# Substitutions in a nanobody modelled against a bacterial acyl carrier protein

The starting design is a 120-residue nanobody directed at a bacterial acyl carrier protein. All structures and binding outcomes are computed, and none is measured.

Target: MTRDEIIAGVNEILIEGFEVEPGVLKPEADLREDLELDSLDAVDLVVALEKKFKFRIQEPDARAMKKLGDIYDYIEKRPGGRKEEKSE

Starting design: QVQLVESGGGLVQPGGSLRLSCAASGFDISVYLMSWVRQAPGEGFEWVSSISERGRTRDGDSAKGRFTTSRDDAKNTLYLQMSNLQPEDTGVYYCATYADYFLSPILASWGQGTQVTVSS

The predicted pose of the binder on its target:
């Protein structure tokens, strides 16, 4: 997936699933403060991202994500496809 | 020093009600996700419910329709109102808070627990 496709997919989740205003969706936006999400939104957001992009977010990486751009970067660097799953 | 102290447990007959309290000190619960979990004798921990810093609740299957979680941020206290208690609800009930990692709710602290016994 291209970065533009990743951004569009993530932003769609935030706008439609979490009612985030499109004007605040910038890479530097703080997930809690600028997007005004609470702790239950955070749980739901992780689930929605994993479902849409077909991956599992590892706990150390989730712990490090504070800004919207961190989500974009994680998905873009994410090794995709069945080859990574084969290594189980 | 962060401390969570559960209270309000006791012996109750089936169909009865109890209200548990969790008094917090050393930190302000108003900015944290809080949860109730329980452990029956010889079993693992079971998530009962959670409440967000904005007061939104989410209940586990065991809690739906019977238990209500609330918070009183002015008293720095979490509550669990339990109704229609059954023997299967017997166990030690703990309140818990999580580390401030927004997308990674890691359990940070929990109390000593309060015993709930439901017996005919």
């Amino acid at each position: 997936m291209t970065r533009d496709e990743i951004i569009a997919g993530v932003n769609e989740i935030l706008i439609e699933g979490f009612e985030v205003e499109p004007g605040v969706l910038k890479p530097e936006a703080d997930l809690r403060e600028d997007l005004e999400l609470d702790s239950l939104d955070a749980v739901d957001l992780v689930v929605a991202l994993e479902k849409k992009f077909k991956f599992r977010i590892q706990e150390p990486d989730a712990r490090a994500m504070k800004k919207l751009g961190d989500i974009y970067d994680y998905i873009e660097k994410r090794p995709g496809g069945r080859k990574e799953e084969k290594s189980e | 020093q962060v401390q969570l102290v559960e209270s309000g447990g006791g012996l109750v007959q089936p169909g009865g009600s109890l209200r548990l309290s969790c008094a917090a000190s050393g930190f302000d619960i108003s900015v944290y996700l809080m949860s109730w979990v329980r452990q029956a004798p010889g079993e693992g921990f079971e998530w009962v419910s959670s409440i967000s810093e904005r007061g939104r609740t989410r209940d586990g299957d065991s809690a739906k329709g019977r238990f209500t979680t609330s918070r009183d941020d002015a008293k720095n206290t979490l509550y669990l109102q339990m109704s229609n208690l059954q023997p299967e609800d017997t166990g030690v009930y703990y309140c818990a808070t999580y580390a401030d990692y927004f997308l990674s709710p890691i359990l940070a602290s929990w109390g000593q627990g309060t015993q709930v016994t439901v017996s005919s």

Numbering is sequential along each chain, without an antibody scheme. The binder's CDR2 loop makes mainly polar contacts with the target's Arg32 and its acidic stretch from Glu36 to Asp44. Leu33 of CDR1 rests on target Ser39 and Leu40. CDR3 covers a largely nonpolar patch around target Leu31, Ala42 and Val46, and extends to target Glu59 and Arg63. This design is the first lead.

## 1. L33Q/Y101H

Binder Leu33 rests on target Ser39 and Leu40, and Tyr101 on target Arg63. Relative to the current lead, L33Q/Y101H lowers predicted affinity. No reliable pose emerges, though polar glutamine may be a poor partner for the target's leucine.

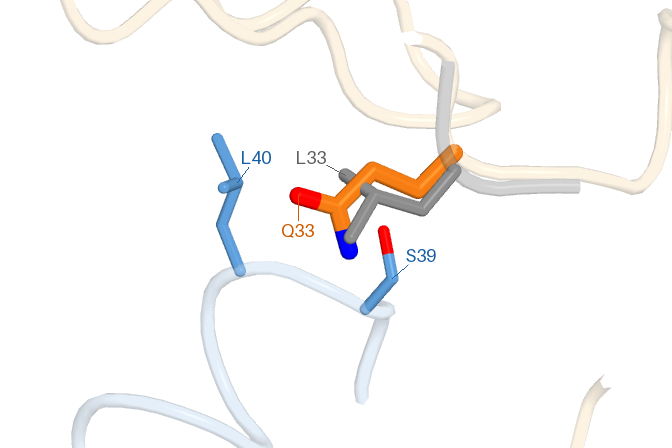
L33Q beside target Ser39 and Leu40, with the old side chain gray, the new one orange and target residues blue. Throughout, dashed lines are the polar contacts of just the one model drawn; the description keeps to bonds found in a majority of the models.

## 2. E53Y/I106W

Binder Glu53 forms a salt bridge with target Arg32 and hydrogen bonds with Ser39, while Ile106 touches target Glu59 and Arg63. The variant is predicted to be far less able to bind. Its placement is uncertain, but tyrosine cannot supply the salt bridge, and both substitutions add bulk.

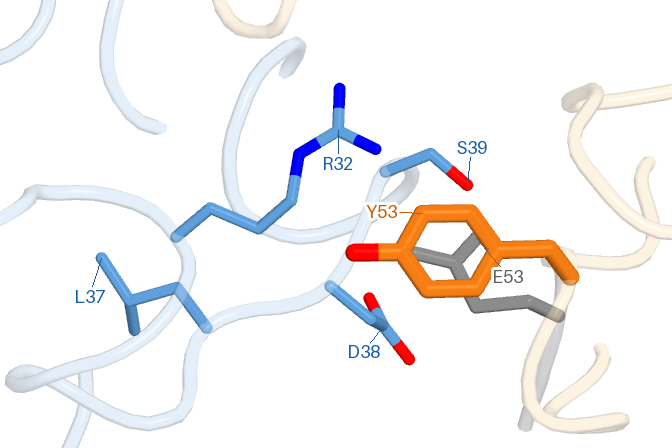
E53Y with target Arg32, Asp38 and Ser39.

## 3. R56N/R58G

Both binder arginines lie against target Leu40, with Arg56 bridging to target Asp38 and Asp41, and Arg58 to Asp44. With R56N/R58G installed, the design is expected to be an inferior binder. The pose is unresolved. Removing two positive charges opposite an acidic surface is a plausible cause.

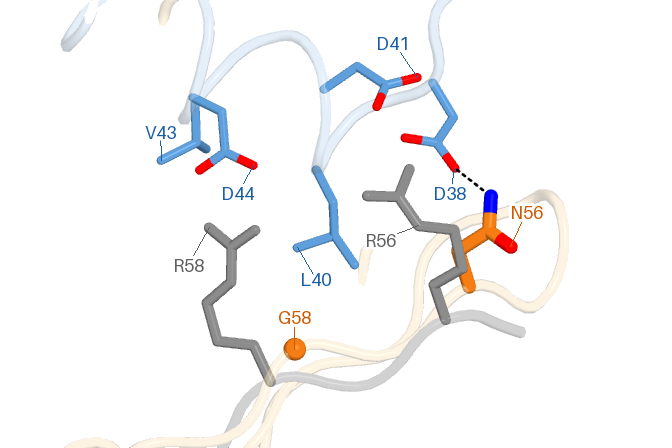
R56N/R58G with target Asp38, Leu40, Asp41 and Asp44.

## 4. D100M/F102G

Binder Asp100 pairs with target Arg32, and Phe102 contacts target Leu31, Arg32, Leu37, Asp38 and Ala42. Compared with the current lead, the variant's modelled binding is far better, and it becomes the new lead.

Met100 lies against target Arg32 and Ser39. Gly102 and Leu103 form backbone hydrogen bonds with target Arg63 and Ala62, respectively. Leu103 also reaches target Leu45, and Pro105 meets target Val43. Glycine's flexibility may let CDR3 settle more closely, although neither substitution is tested alone.

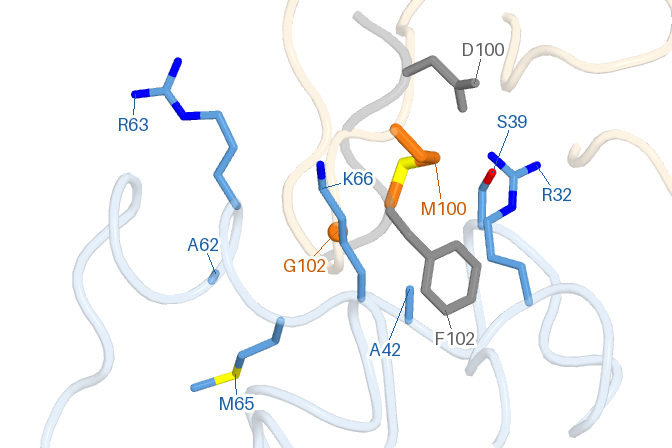
D100M/F102G with target Arg32, Ser39, Ala62 and Arg63.

## 5. R56Y/L103G

Binder Arg56 bridges to target Asp38 and Asp41. Leu103 occupies a pocket formed by target Leu31, Ala42, Leu45, Val46, Ala62 and Met65. Once R56Y/L103G is in the sequence, predicted affinity is far lower. No dependable pose results, and the lost charge and emptied pocket could each contribute.

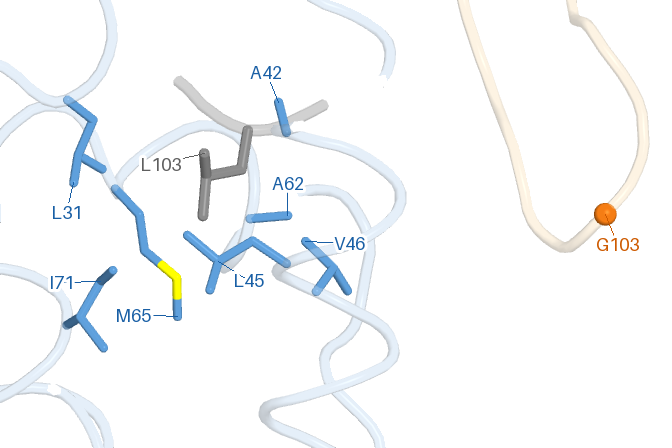
L103G, laid onto the earlier pose, with target Leu31, Leu45, Val46 and Met65.

## 6. E53R/I106L

Binder Glu53 holds target Arg32 and Ser39, and Ile106 now touches only target Glu59. The variant probably binds far less strongly, according to the model. Arg53 contacts target Asp38 instead, and Leu106 has no stable partner. Met100 gains contacts, but binder Ser52, Arg54 and Arg56 lose interactions with target Asp38. The charge reversal appears to unsettle CDR2's polar network.

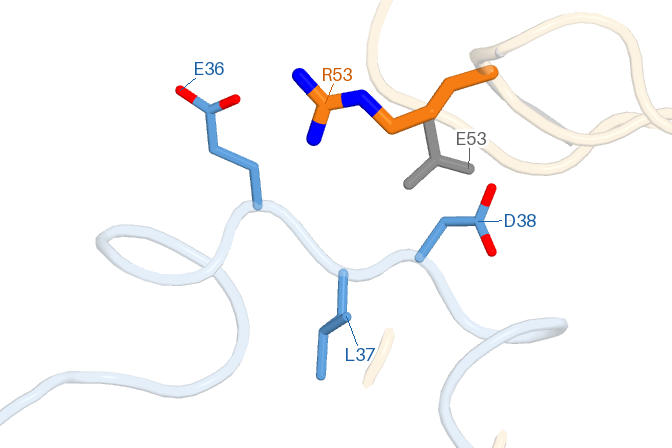
E53R, with the old binder laid onto the new pose, beside target Glu36, Leu37 and Asp38.

## 7. Y101H/I106S

Consider Y101H/I106S, which replaces the binder residues resting on target Arg63 and Glu59, respectively. Predicted affinity is about the same, and the current lead stays. His101 keeps the Arg63 contact, while Ser106 makes no lasting one. Position 106 therefore seems to contribute little, and the tolerated histidine points to L33Q as the likelier liability in trial 1.

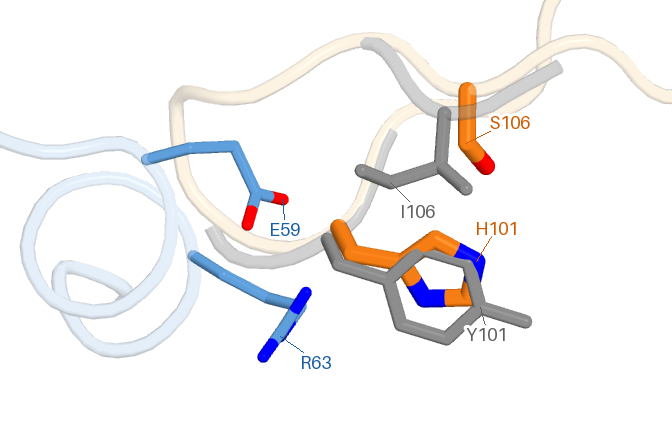
Y101H/I106S with target Glu59 and Arg63.

## 8. Y101L/G102A

Binder Tyr101 lies against target Arg63, whose backbone hydrogen-bonds to Gly102. The variant is predicted to be less able to bind. Leu101 retains its contact, while Ala102 touches target Arg63, Met65 and Lys66 without the hydrogen bond. Even a methyl group may displace this part of the loop.

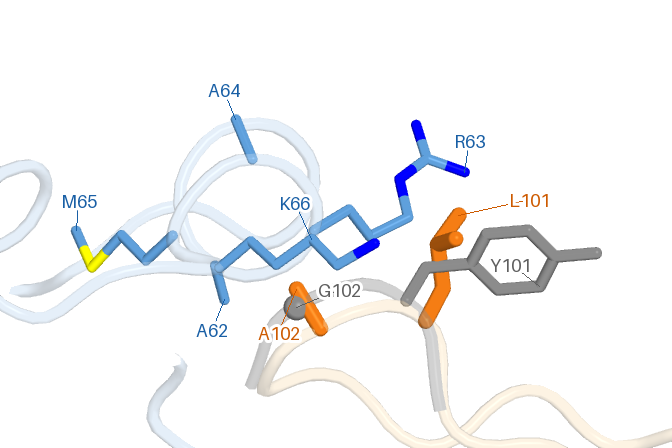
Y101L/G102A with target Arg63, Met65 and Lys66.

## 9. L33H/S104N

Binder Leu33 contacts target Ser39 and Leu40. Ser104 hydrogen-bonds to target Glu59 and touches Ala62 and Arg63. With L33H/S104N installed, the design is expected to be a weaker binder. His33 gains a hydrogen bond to target Ser39, but Glu53 loses some of its hold there. Asn104 lacks serine's hydrogen bond, and Leu103 loses packing against target Ala62. The new bond may come at the expense of neighboring contacts.

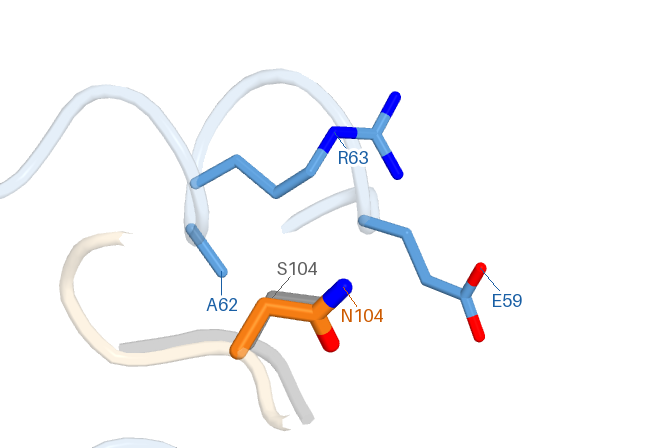
S104N with target Glu59, Ala62 and Arg63.

## 10. L103S/S104W

Binder Leu103 fills the nonpolar pocket, with Ser104 alongside at target Glu59. Against the current lead, the variant's computed binding is far worse, and its position is poorly defined. Serine is probably too small and polar for the pocket, and tryptophan may crowd the adjacent surface.

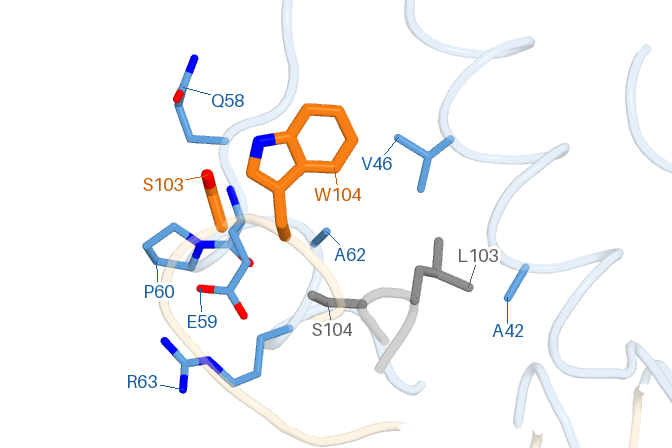
L103S/S104W, laid onto the earlier pose, with target Ala42, Val46, Glu59 and Arg63.

## 11. E53F/M100D

Binder Glu53 and Met100 both contact target Arg32 and Ser39. Once E53F/M100D is present, predicted affinity is much lower, with no convincing pose. Phenylalanine can make none of glutamate's polar side-chain bonds, and restoring the original Asp100 evidently does not compensate.

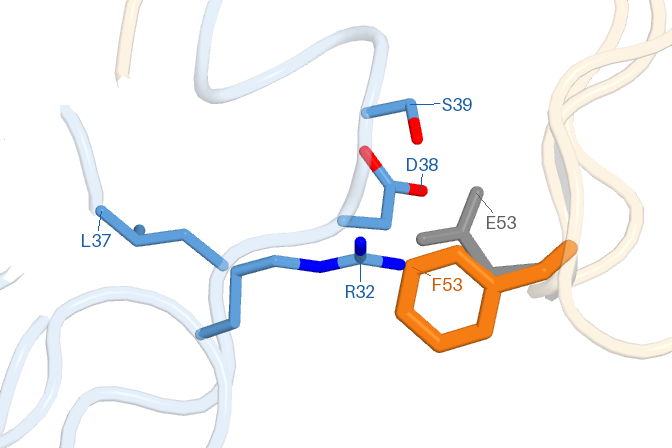
E53F, laid onto the earlier pose, with target Arg32, Asp38 and Ser39.

## 12. S52A/L103M

Binder Ser52 hydrogen-bonds to target Asp38, and Leu103 sits in the pocket. The model suggests that the variant binds less strongly. Ala52 cannot form that bond, and Arg54 also loses contact with target Asp38. Met103 reaches target Arg32 but leaves Leu45, Val46 and Met65. Either the missing hydroxyl or a poorer pocket fit could be responsible.

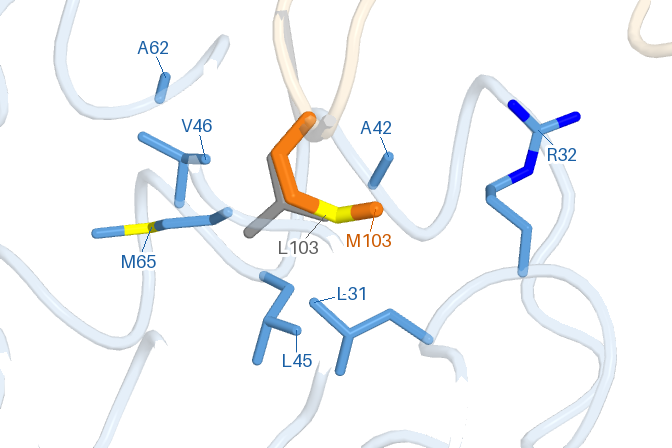
L103M with target Leu31, Arg32, Leu45, Val46 and Met65.

## 13. G102W/S104H

Consider G102W/S104H, which replaces binder residues hydrogen-bonded to target Arg63 and Glu59, respectively. Predicted affinity falls sharply, and no trustworthy pose is found. Two rings flanking Leu103 may keep the loop from seating.

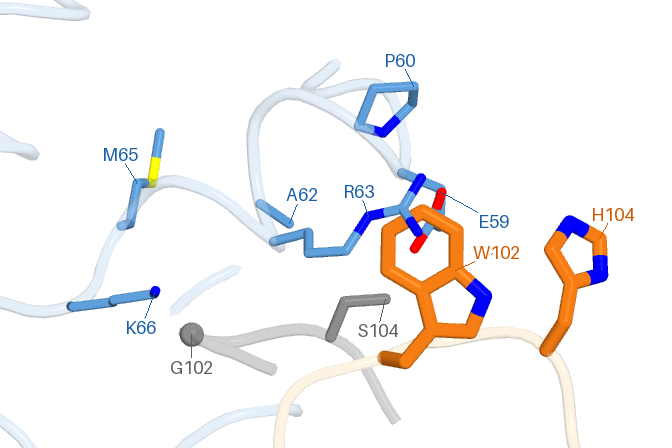
G102W/S104H, laid onto the earlier pose, with target Glu59, Arg63 and Met65.

## 14. L33T/L103P

Binder Leu33 covers target Ser39 and Leu40, while Leu103 both fills the pocket and bonds to the backbone of target Ala62. The variant is expected to be far less able to bind. Its pose is uncertain, but both side chains are shorter, and proline restricts the backbone and removes its hydrogen-bond donor.

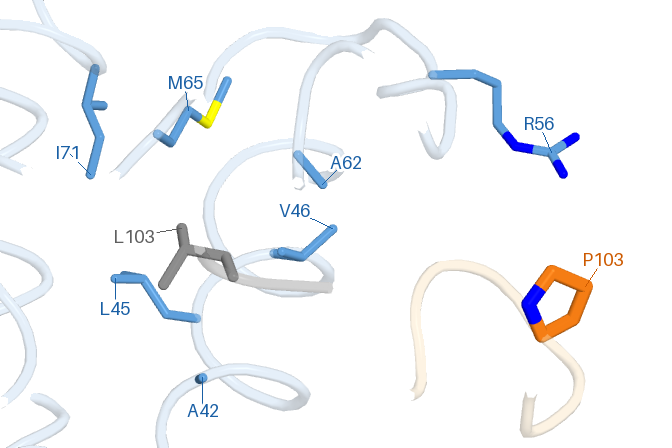
L103P, laid onto the earlier pose, with target Leu45, Val46, Ala62 and Met65.

## 15. L103I/S104Y

Binder Leu103 occupies the pocket, and Ser104 bonds to target Glu59. With L103I/S104Y installed, the design is predicted to be a much poorer binder. Ile103 keeps the backbone bond but no longer reaches target Leu31 or Leu45. Tyr104 retains serine's packing partners without its hydrogen bond. Isoleucine's earlier branching may fit the pocket poorly, and tyrosine's bulk may add to the cost.

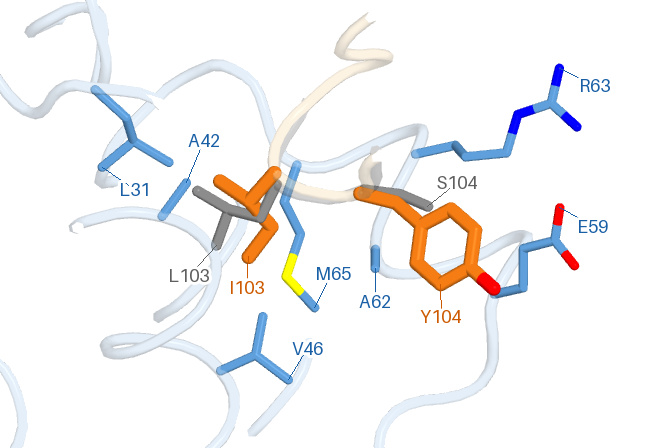
L103I/S104Y with target Leu31, Val46, Glu59 and Arg63.

## 16. R58H/G102E

Binder Arg58 forms a salt bridge with target Asp44, and Gly102 bonds to the backbone of target Arg63. The variant's modelled binding is far worse than the current lead's. His58 offers a hydrogen bond in place of the bridge. Glu102, like Ala102, touches target Arg63, Met65 and Lys66 but forfeits the backbone bond, and Leu103 loses target Leu45. A side chain at 102 again appears to disturb the loop.

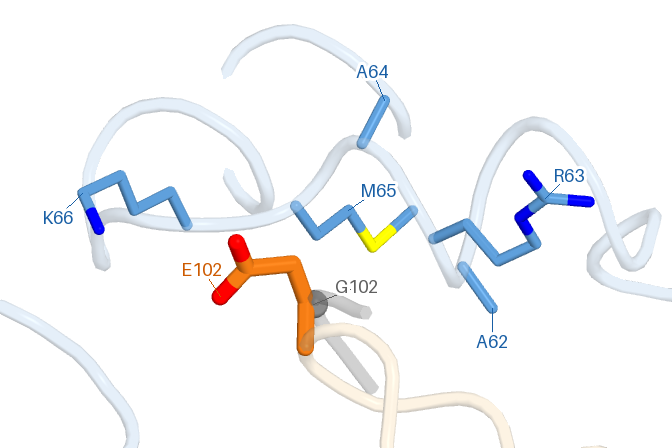
G102E with target Arg63, Met65 and Lys66.

## 17. T57I/L103W

Binder Thr57 only grazes target Leu40, whereas Leu103 is surrounded by the pocket. Once T57I/L103W is introduced, predicted affinity is far lower. Ile57 remains peripheral, and Trp103 keeps all of leucine's contacts while adding target Ile71. The contacts do not explain the decline, although the large ring may strain the pocket.

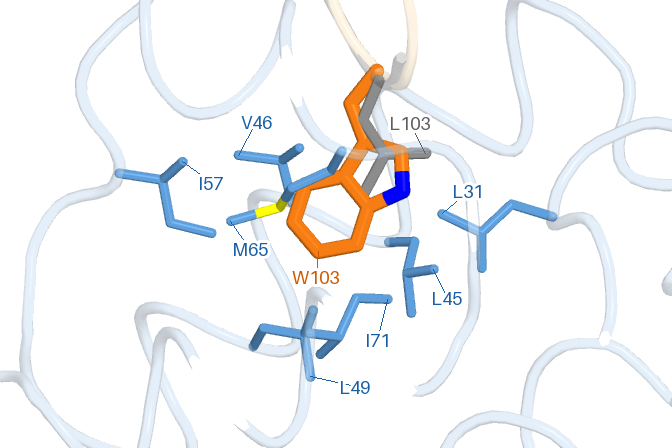
L103W with target Leu31, Leu45, Val46, Met65 and Ile71.

## 18. L33I/Y101S

Binder Leu33 rests on target Ser39 and Leu40, and Tyr101 on target Arg63. The variant is computed to bind far less strongly. Both replacements keep these partners, while Leu103 gains target Ile71 and Arg54 loses packing against target Glu36. These small shifts leave so large a drop unexplained.

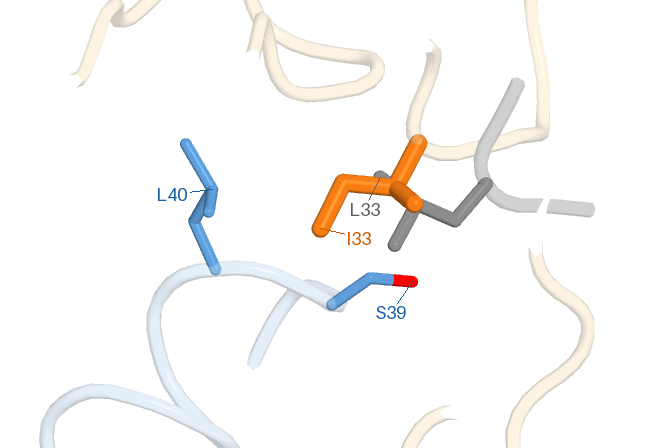
L33I with target Ser39 and Leu40.

## 19. S104L/P105V

Consider S104L/P105V, at binder positions that hydrogen-bond to target Glu59 and touch target Val43, respectively. Predicted affinity rises, and the variant becomes the current lead.

Leu104 gives up the hydrogen bond but still lies against target Glu59, Ala62 and Arg63. Val105 contacts target Ser39 as well as Val43. Met100 exchanges target Ser39 for Asp38 and Ala42, and Leu103 reaches target Ile71. Broader nonpolar packing probably outweighs the lost bond, though the two substitutions cannot be separated.

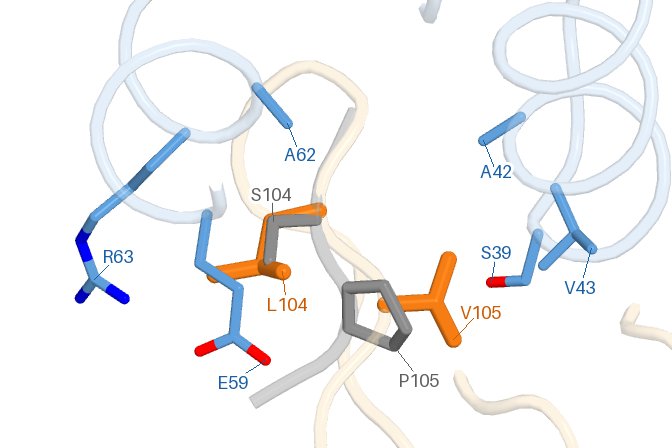
S104L/P105V with target Ser39, Val43, Glu59, Ala62 and Arg63.

## The final design and what the predictions favor

The best design carries D100M/F102G/S104L/P105V. It is predicted to bind far better than the starting design, with a confidently modelled interface.

Final design: QVQLVESGGGLVQPGGSLRLSCAASGFDISVYLMSWVRQAPGEGFEWVSSISERGRTRDGDSAKGRFTTSRDDAKNTLYLQMSNLQPEDTGVYYCATYAMYGLLVILASWGQGTQVTVSS

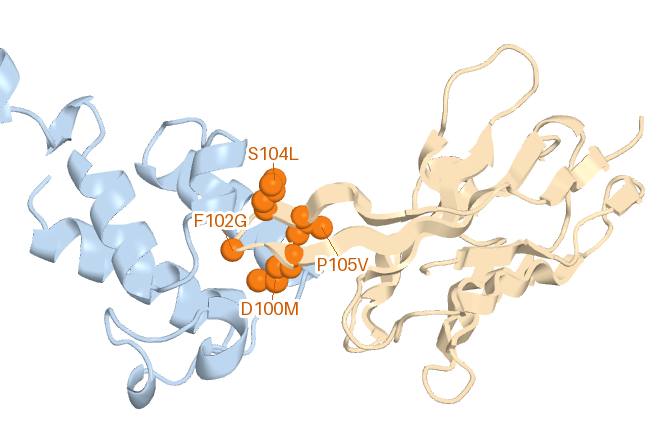
The final complex, with the target pale blue, the binder pale orange and side chains that differ from the start as orange spheres.

Because every substitution is tested in a pair, preferences at single positions are inferences. On the target's polar face, the predictions favor keeping the binder's CDR2 intact: Glu53 for target Arg32 and Ser39, the Ser52 hydroxyl for target Asp38, and positive Arg56 and Arg58 for target Asp38, Asp41 and Asp44. Binder Leu33 is best kept against target Leu40.

In CDR3, they favor leucine at 103 for the target's nonpolar pocket, glycine before it, and aliphatic side chains at 100, 104 and 105. Position 101 appears to accept tyrosine or histidine against target Arg63, and 106 tolerates serine. The predictions argue against removing CDR2's charges, adding a side chain at 102, placing a ring at 104, or changing the size or shape of Leu103.